# Designing a minibinder against guanylate kinase

The target was guanylate kinase from Paenibacillus, an enzyme that phosphorylates GMP to GDP.

Target sequence: MYRIVIFQGPSASGKSTLQAMLGLPRVVTWTSRPPRDGEKHGQHYFFATREELEFMYRQGRMAEMSTYHGELYGTSLRSLQEAIEGGMTVSTVMDAQGAAVVKALFPDQTLLIGIAADREQIHKRLLERQSSPEEIKRRLMGFDQEIQSLGQCDLIINNNDEQLQKAEGVIQLLKQALLK

The site centred on a target strand running from Leu155 to Asn158, with a helix bearing Ile147 and Gly151 on one side and a helix bearing Lys166 and Leu173 on the other. The starting binder, 68 residues long, paired its first strand with that strand and laid a helix on either side.

Starting sequence: MKTKEELKKEVAERLKEYQKETDVKGVKDPNVLSIIVISDSEKMKELIEKMEEAAKENGLTLEVENLN

Predicted starting complex, target first:
Amino acid sequence: MYRIVIFQGPSASGKSTLQAMLGLPRVVTWTSRPPRDGEKHGQHYFFATREELEFMYRQGRMAEMSTYHGELYGTSLRSLQEAIEGGMTVSTVMDAQGAAVVKALFPDQTLLIGIAADREQIHKRLLERQSSPEEIKRRLMGFDQEIQSLGQCDLIINNNDEQLQKAEGVIQLLKQALLK
Amino acid sequence: MKTKEELKKEVAERLKEYQKETDVKGVKDPNVLSIIVISDSEKMKELIEKMEEAAKENGLTLEVENLN
């Protein structure tokens, strides 16, 4: 039985939207940013200091960790292990490197889903989100490598604009299949 | 058995052609859904079978393209 469903794909491919449509509990991840109003430790994030997260990483306790706007974000191996042991199927979004680590550690329990979209559509979506020209350039510069990395996935869903309803349909079939 | 590099190249090439197929068909059949499957594990075969059954129950066809 799959216990960990990972969504991987280029920026603005629709990974998070399709994850939400799948409707599985999300893995609670770690962050070094302070909690915002209404956020609770262990529910929205596990909140820790940058120093604590760096220490956890050096100890090999993190499956992946990255920096976003000067703050650390990461997924702990313990959170993934607890989902497997609890018999619960959870979902998360990861970059290619983190996804590969998790698939290698839990190969029989991990479903790695690649979400693909054309370069032109990624560009359009980033513009619609008012991303800066510098951010757009950075995201598009790595596009070919991100698409090539989808070859490590178990299955791939194409999420181009004309395919959005079909991608949603695939997610609903997957949801039914995972629930038996 | 294909290597990881061969799979990555094959996936990239397939995705380039996908848009061309949509343009040529003109009108896509709304009842046909498609996925690309890379894993050949027994768990994946079981998952795909369940997805195909769910598709039939909803009046849909799931087309599966295997790259392994």

All structures and outcomes here were model predictions, not experimental findings. Each candidate was made from, and compared with, the best design so far, called the template. Residues numbered above 68 belong to the target, as do Met1 and Tyr2; all others named are the binder's.

## The central strand and its flanking helices

The first candidate combined V11L and I36L, which, per the model, probably boosted affinity. On the first strand, Leu36 kept the backbone hydrogen bonding to Ile156 and added side-chain packing against it. On the first helix, Leu11 touched only Gly151, whereas valine had also reached Leu150 and Ile156. Better hydrophobic cover of Ile156, now also touched by Leu15, may have helped, though neither swap was tested alone. This candidate became the template.

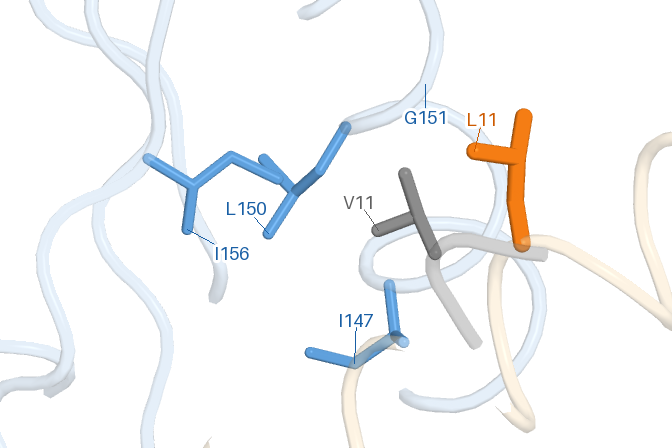
V11L beside target Ile147, Leu150, Gly151 and Ile156, with the old side chain gray, the new one orange and target residues blue. Throughout, dashed lines are the polar contacts of just the one model drawn; the discussion ignores those that don't recur across predictions.

K43Q and A54I, both on the second helix, were computed against the template and came out about flat for binding. Gln43 extended the lysine's hydrogen bonding from the Asp108 backbone to those of Met1 and Tyr2, and Ile54 added Ala177 to its neighbours. Lost polar contacts with Gln176 and Lys180 may have offset these gains. The template stayed.

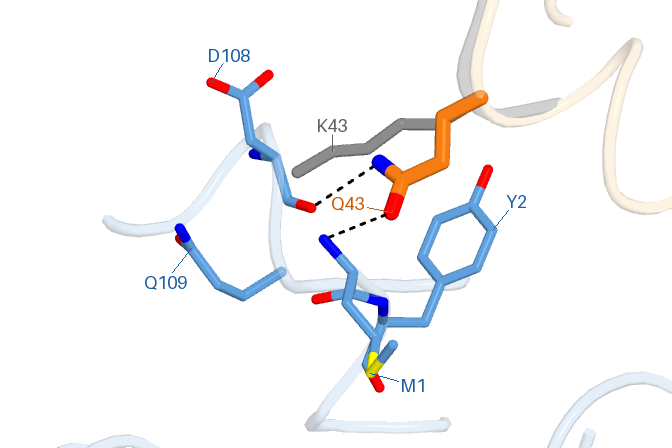
K43Q with target Met1, Tyr2, Asp108 and Gln109.

With K4M and K50E, the template was predicted to be roughly matched as a binder. Position 4 had no stable contact in either form. Glu50 still lay against Ala177 and traded a hydrogen bond to the Lys180 backbone for a salt bridge with that residue. Pairing charges at a chain end may gain little over leaving them in water. Neither swap was kept.

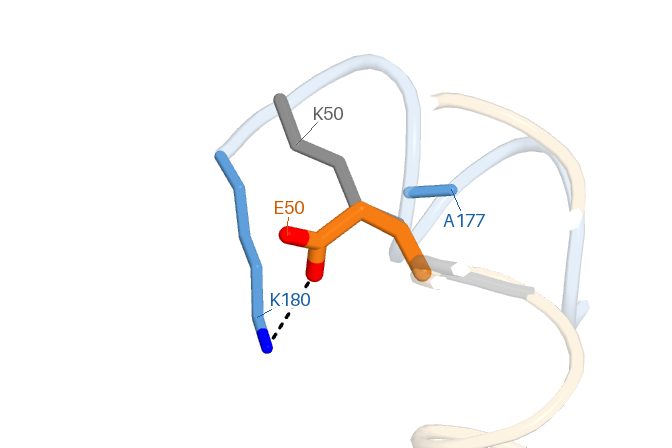
K50E with target Ala177 and Lys180.

Following A12R, K25Y, G26Q and I38V, the binder was expected to hold the target about as tightly. Arg12 only grazed Gln148, as alanine had, Tyr25 found no steady partner, and Gln26 kept the backbone bond to Lys166. In the loop after the first strand, Val38 gave up Gly151 but retained its backbone pairing with Asp154, which does not need a particular side chain. The template was unchanged.

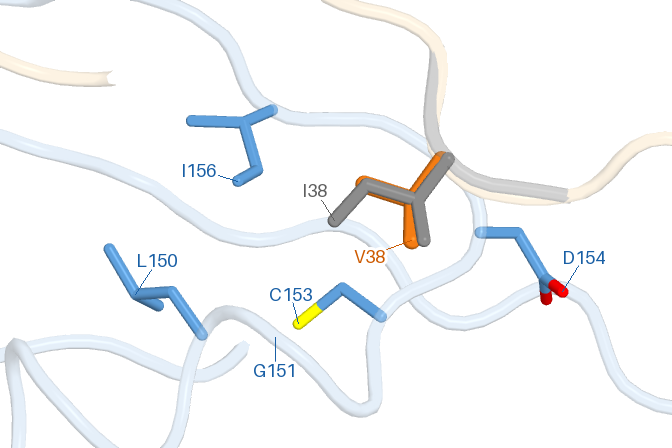
I38V among target Leu150, Gly151, Cys153, Asp154 and Ile156.

## Around Asn158 and the target's last helix

According to the model, T22A and L62V probably lowered affinity sharply. Alanine lacks the hydroxyl with which Thr22 had hydrogen-bonded to Asn158. On the second strand, the shorter Val62 scarcely reached Leu173, against which leucine had packed, and Ala54 lost that contact too. Either the polar loss or the thinner hydrophobic cover could have mattered, and both swaps were dropped.

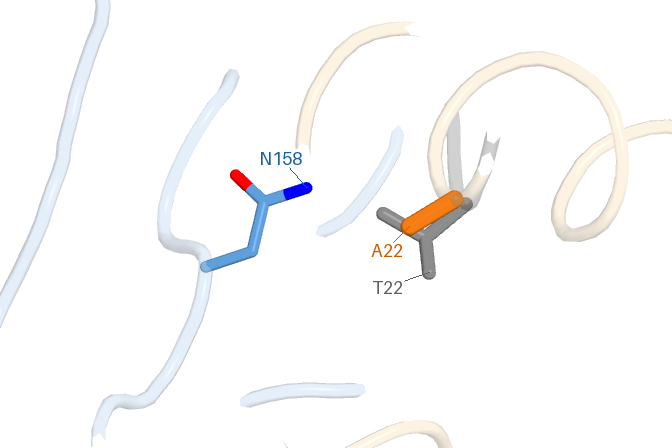
T22A next to target Asn158.

For E5K, Q19N, L47E and K50L, the computed outcome was negative for binding. Leu47 had nestled among Tyr2, Leu111, Leu174, Ala177 and Leu178; glutamate no longer packed on the leucines and brought a charge to this oily patch, plausibly at a cost. Asn19 reached Asp118 but bonded to Asn158 only through backbone. Leu50 lost the bond to Lys180, and Lys5 made no lasting contact. The template stood.

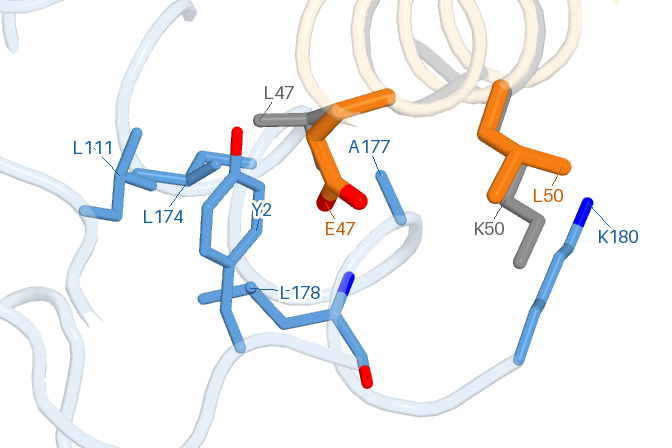
L47E and K50L with target Tyr2, Leu111, Leu174, Ala177, Leu178 and Lys180.

With K8Y, Q19S, M51V and E57Y in place, the template was predicted to remain by far the better binder. Tyr8 lost the lysine's packing on Gln148, Ser19 kept only a backbone bond to Asn158, and Tyr57 could not replace the salt bridge to Lys180. Val51 still touched Leu173 and Leu174, though a short, branched side chain may fill that space less well than methionine. The loss could not be assigned to one swap, and none was kept.

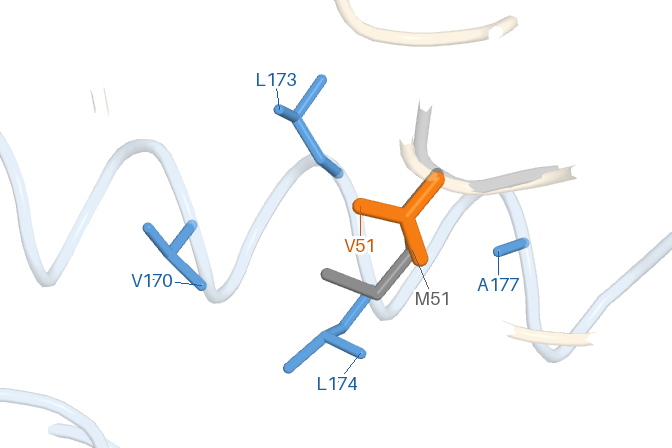
M51V facing target Val170, Leu173, Leu174 and Ala177.

## The strand pairing and the ends of the site

After L36M and I38V, the design was expected to bind about as tightly as the template. Met36 preserved both the backbone pairing and the packing with Ile156, suggesting that another flexible hydrophobic side chain could serve here. Val38 lost Gly151 and Cys153 but stayed against Ile156 and paired with Asp154. The template was retained.

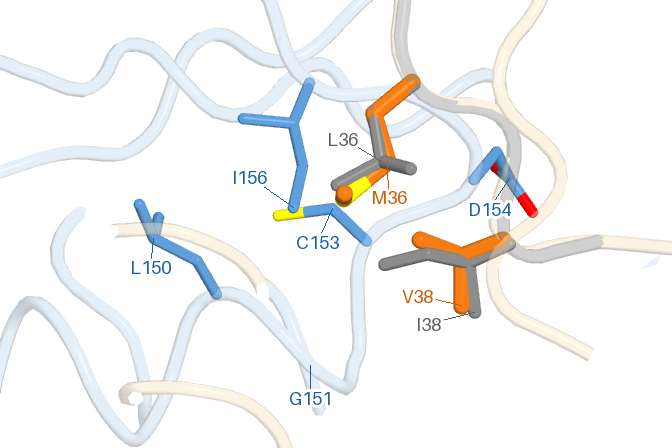
L36M and I38V with target Leu150, Gly151, Cys153, Asp154 and Ile156.

Per the model, A12P, G26A, V27A and K43Q probably raised affinity. Pro12 packed on Ile147 and Gln148, where alanine had hardly made contact, and Leu11 shifted onto Leu150 and Ile156. Ala26 added packing on Glu162, while position 27 stayed clear of the target. Gln43 bonded to the Met1 and Asp108 backbones. Since K43Q had appeared in an earlier flat candidate, the closer fit of the first helix was a plausible but unproven explanation. All four swaps entered the new template.

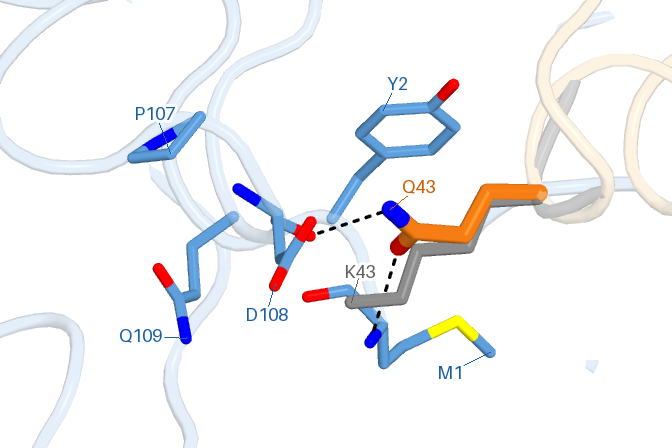
K43Q with target Met1, Tyr2, Pro107, Asp108 and Gln109.

K8Q with M51Y was computed to be about level with this template for binding. Gln8 kept Gly151 but lost Gln148. Tyr51 maintained the packing on Leu173 and Leu174, spread to Val170 and Ala177, and hydrogen-bonded to the Val170 backbone. The surface evidently had room for an aromatic ring, but the pair offered no net gain and was set aside.

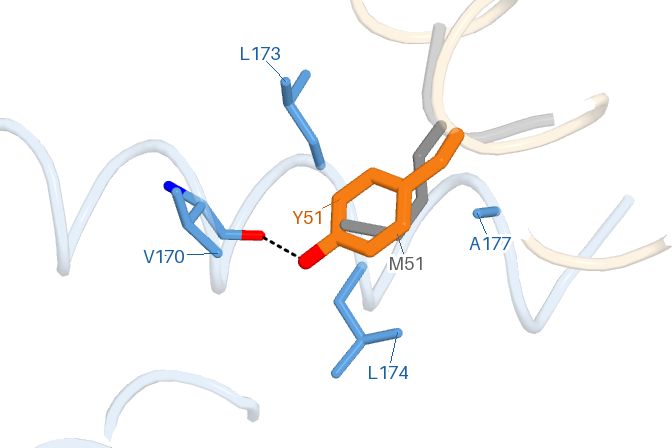
M51Y facing target Val170, Leu173, Leu174 and Ala177.

Given Q19F, L36H, I38V and N58Q, the template was predicted to be much the stronger binder. Phe19 packed on Ala116 and Asn158 but could not supply glutamine's side-chain hydrogen bond. His36 kept the strand pairing while losing the packing on Ile156. Gln58 still bonded to Gln176, and Val38 behaved as in earlier flat candidates, so suspicion fell on positions 19 and 36. The swaps were discarded.

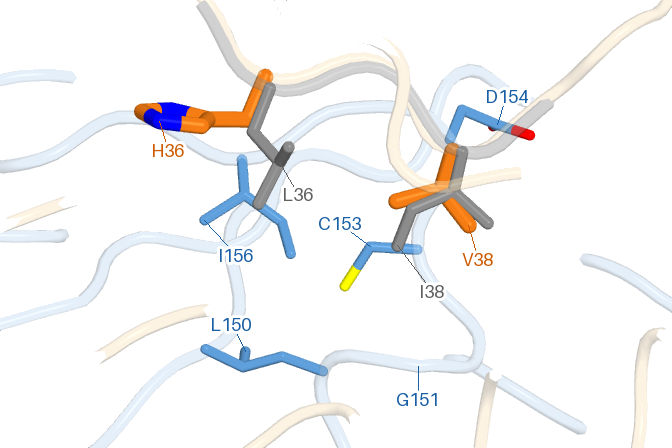
L36H and I38V with target Leu150, Gly151, Cys153, Asp154 and Ile156.

Following I38L and E57V, modelled binding stayed about as tight. Leu38 released Cys153 but held Gly151, Ile156 and the backbone pairing with Asp154. Val57 forfeited the salt bridge to Lys180, which therefore seemed dispensable. The template did not change.

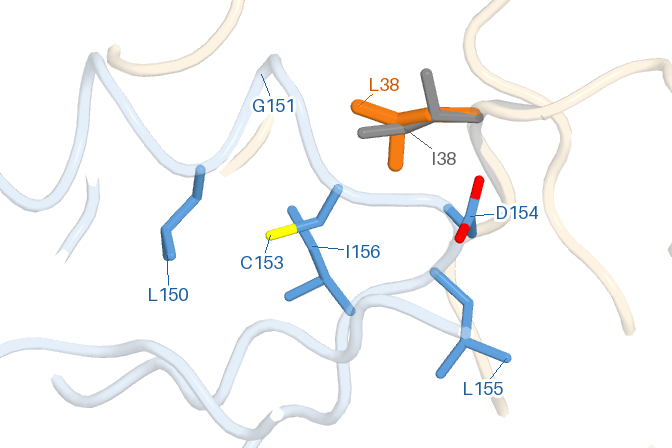
I38L with target Leu150, Gly151, Cys153, Asp154, Leu155 and Ile156.

## The polar patch and the hydrophobic patch

The model indicated that D23T and V32F probably left affinity about the same. Asp23, on the first helix, had hydrogen-bonded to Asn158, Asn160 and Gln163 while sitting near the negative Asp118 and Glu162. Threonine shed both the bonds and the repulsion, effects that may have cancelled. Phe32 kept valine's backbone bond to Lys166. Thr22 also lost its bond to Asn158, so that bond alone was unlikely to explain the earlier drop with T22A and L62V. The template stayed.

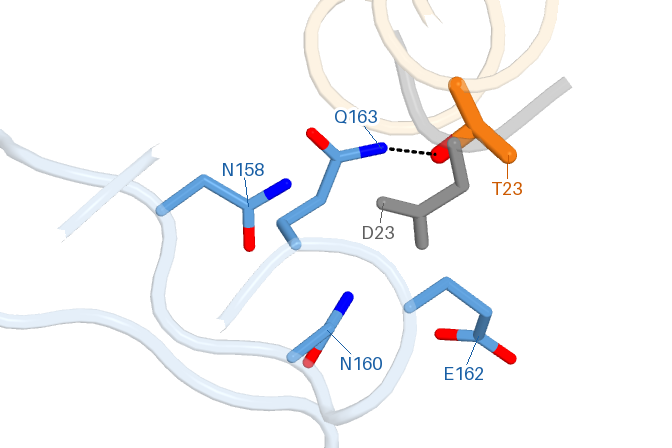
D23T near target Asn158, Asn160, Glu162 and Gln163.

Computed against the template, K8Y and L47V were roughly neutral for binding. This time Tyr8 lay along Gln148, Ser149, Gly151 and Gln152, hydrogen-bonding to the last. Val47 withdrew from the hydrophobic patch and touched only Tyr2. A gain may have balanced a loss, or neither position may have mattered much. Neither swap was carried forward.

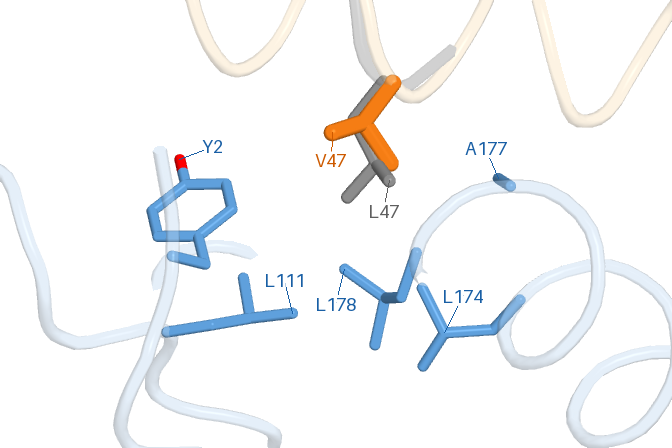
L47V with target Tyr2, Leu111, Leu174, Ala177 and Leu178.

With K4H, D23E, L36Q and M51S, the candidate was predicted to fall far short of the template as a binder. Glu23 lost aspartate's hydrogen bonds yet remained near the like charge of Glu162. Gln36 stopped packing on Ile156, and Ser51 only brushed Leu173 and Leu174, so two hydrophobic contacts gave way to polar groups. His4 grazed Gly151 and Gln152. Several costs could have added up, and the template remained.

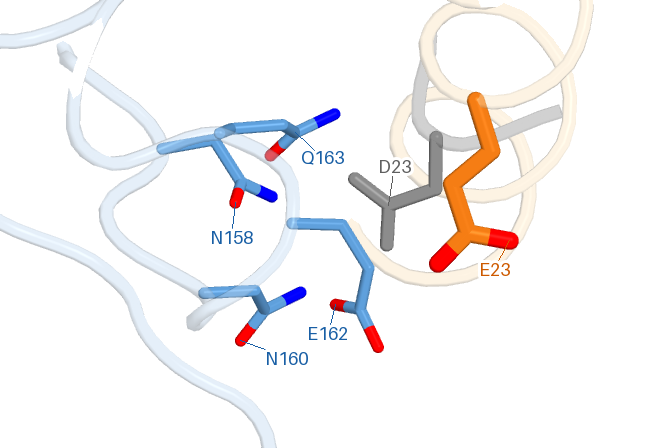
D23E near target Asn158, Asn160, Glu162 and Gln163.

After K8E, V32M, L47A and N58D, the design was expected to bind with little change in strength. Glu8 and Met32 preserved their predecessors' contacts, while Asp58 lost the bond to Gln176. Ala47 gave up nearly all of leucine's packing. Since valine had been tolerated too, any harm from glutamate at 47 more likely came from its charge than from lost packing. The template was kept.

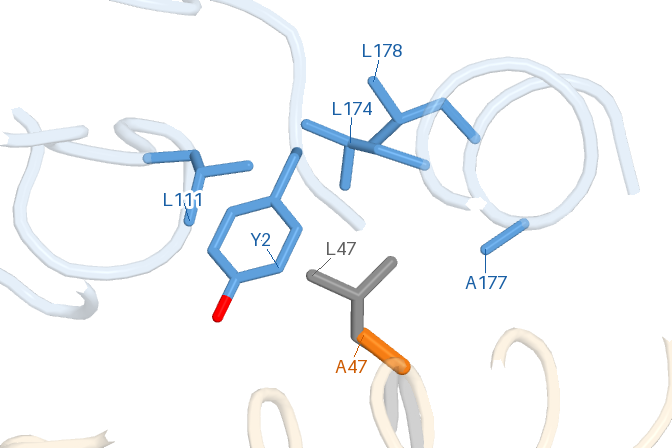
L47A with target Tyr2, Leu111, Leu174, Ala177 and Leu178.

Per the model, Q19T, D23R, L33Y and L36Q probably weakened binding. Arg23 formed a salt bridge with Asp118 but abandoned aspartate's hydrogen bonds, and Thr19 bonded to Asn160 instead of Asn158. Tyr33 lost leucine's contact with Leu173. Gln36 gained a bond to Asn158 but again failed to pack on Ile156. The new polar links apparently did not repay the losses, and the swaps were not adopted.

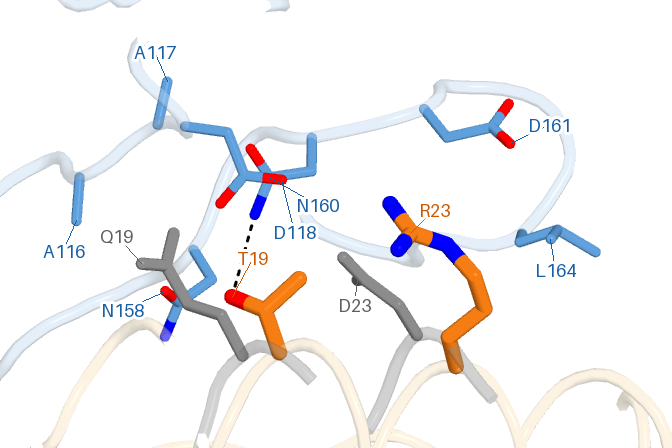
Q19T and D23R with target Ala116, Asp118, Asn158, Asn160 and Leu164.

## What the target wants from a binder

The best design carried V11L, A12P, G26A, V27A, I36L and K43Q. It was predicted to bind far better than the starting design, with a confidently modelled interface.

Final sequence: MKTKEELKKELPERLKEYQKETDVKAAKDPNVLSILVISDSEQMKELIEKMEEAAKENGLTLEVENLN

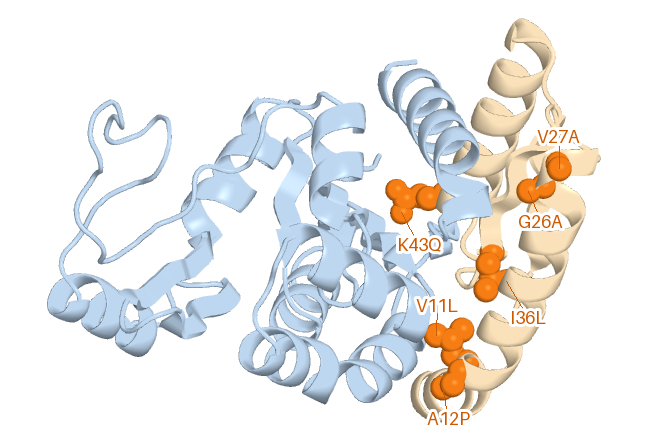
The final complex, with the target pale blue, the binder pale orange and side chains that differ from the start as orange spheres.

The predictions favored backbone pairing of binder positions 36, 38 and 39 with target Ile156 and Asp154, covered by hydrophobic side chains. Leucine or methionine suited position 36, whereas every candidate with histidine or glutamine there fared worse. Position 38 accepted isoleucine, leucine or valine.

On the first helix, the predictions favored Leu11, Pro12 and Leu15 against Ile147, Leu150 and Ala116, with Ala26 beside Glu162. They also favored Gln19 facing Asn158: every replacement came in a poorer candidate, though always alongside other swaps. Thr22 was safest retained, and position 23 tolerated aspartate or threonine, while glutamate and arginine appeared only in poorer candidates.

Over Leu173 and Leu174, the predictions favored methionine or tyrosine at 51 and leucine at 33 and 62. Position 47 could shrink, and salt bridges to Lys180 brought no evident benefit. The changes to avoid, as far as these combined swaps could show, were polar groups at 36, a charge at 47, short side chains at 51 or 62, and the loss of glutamine at 19.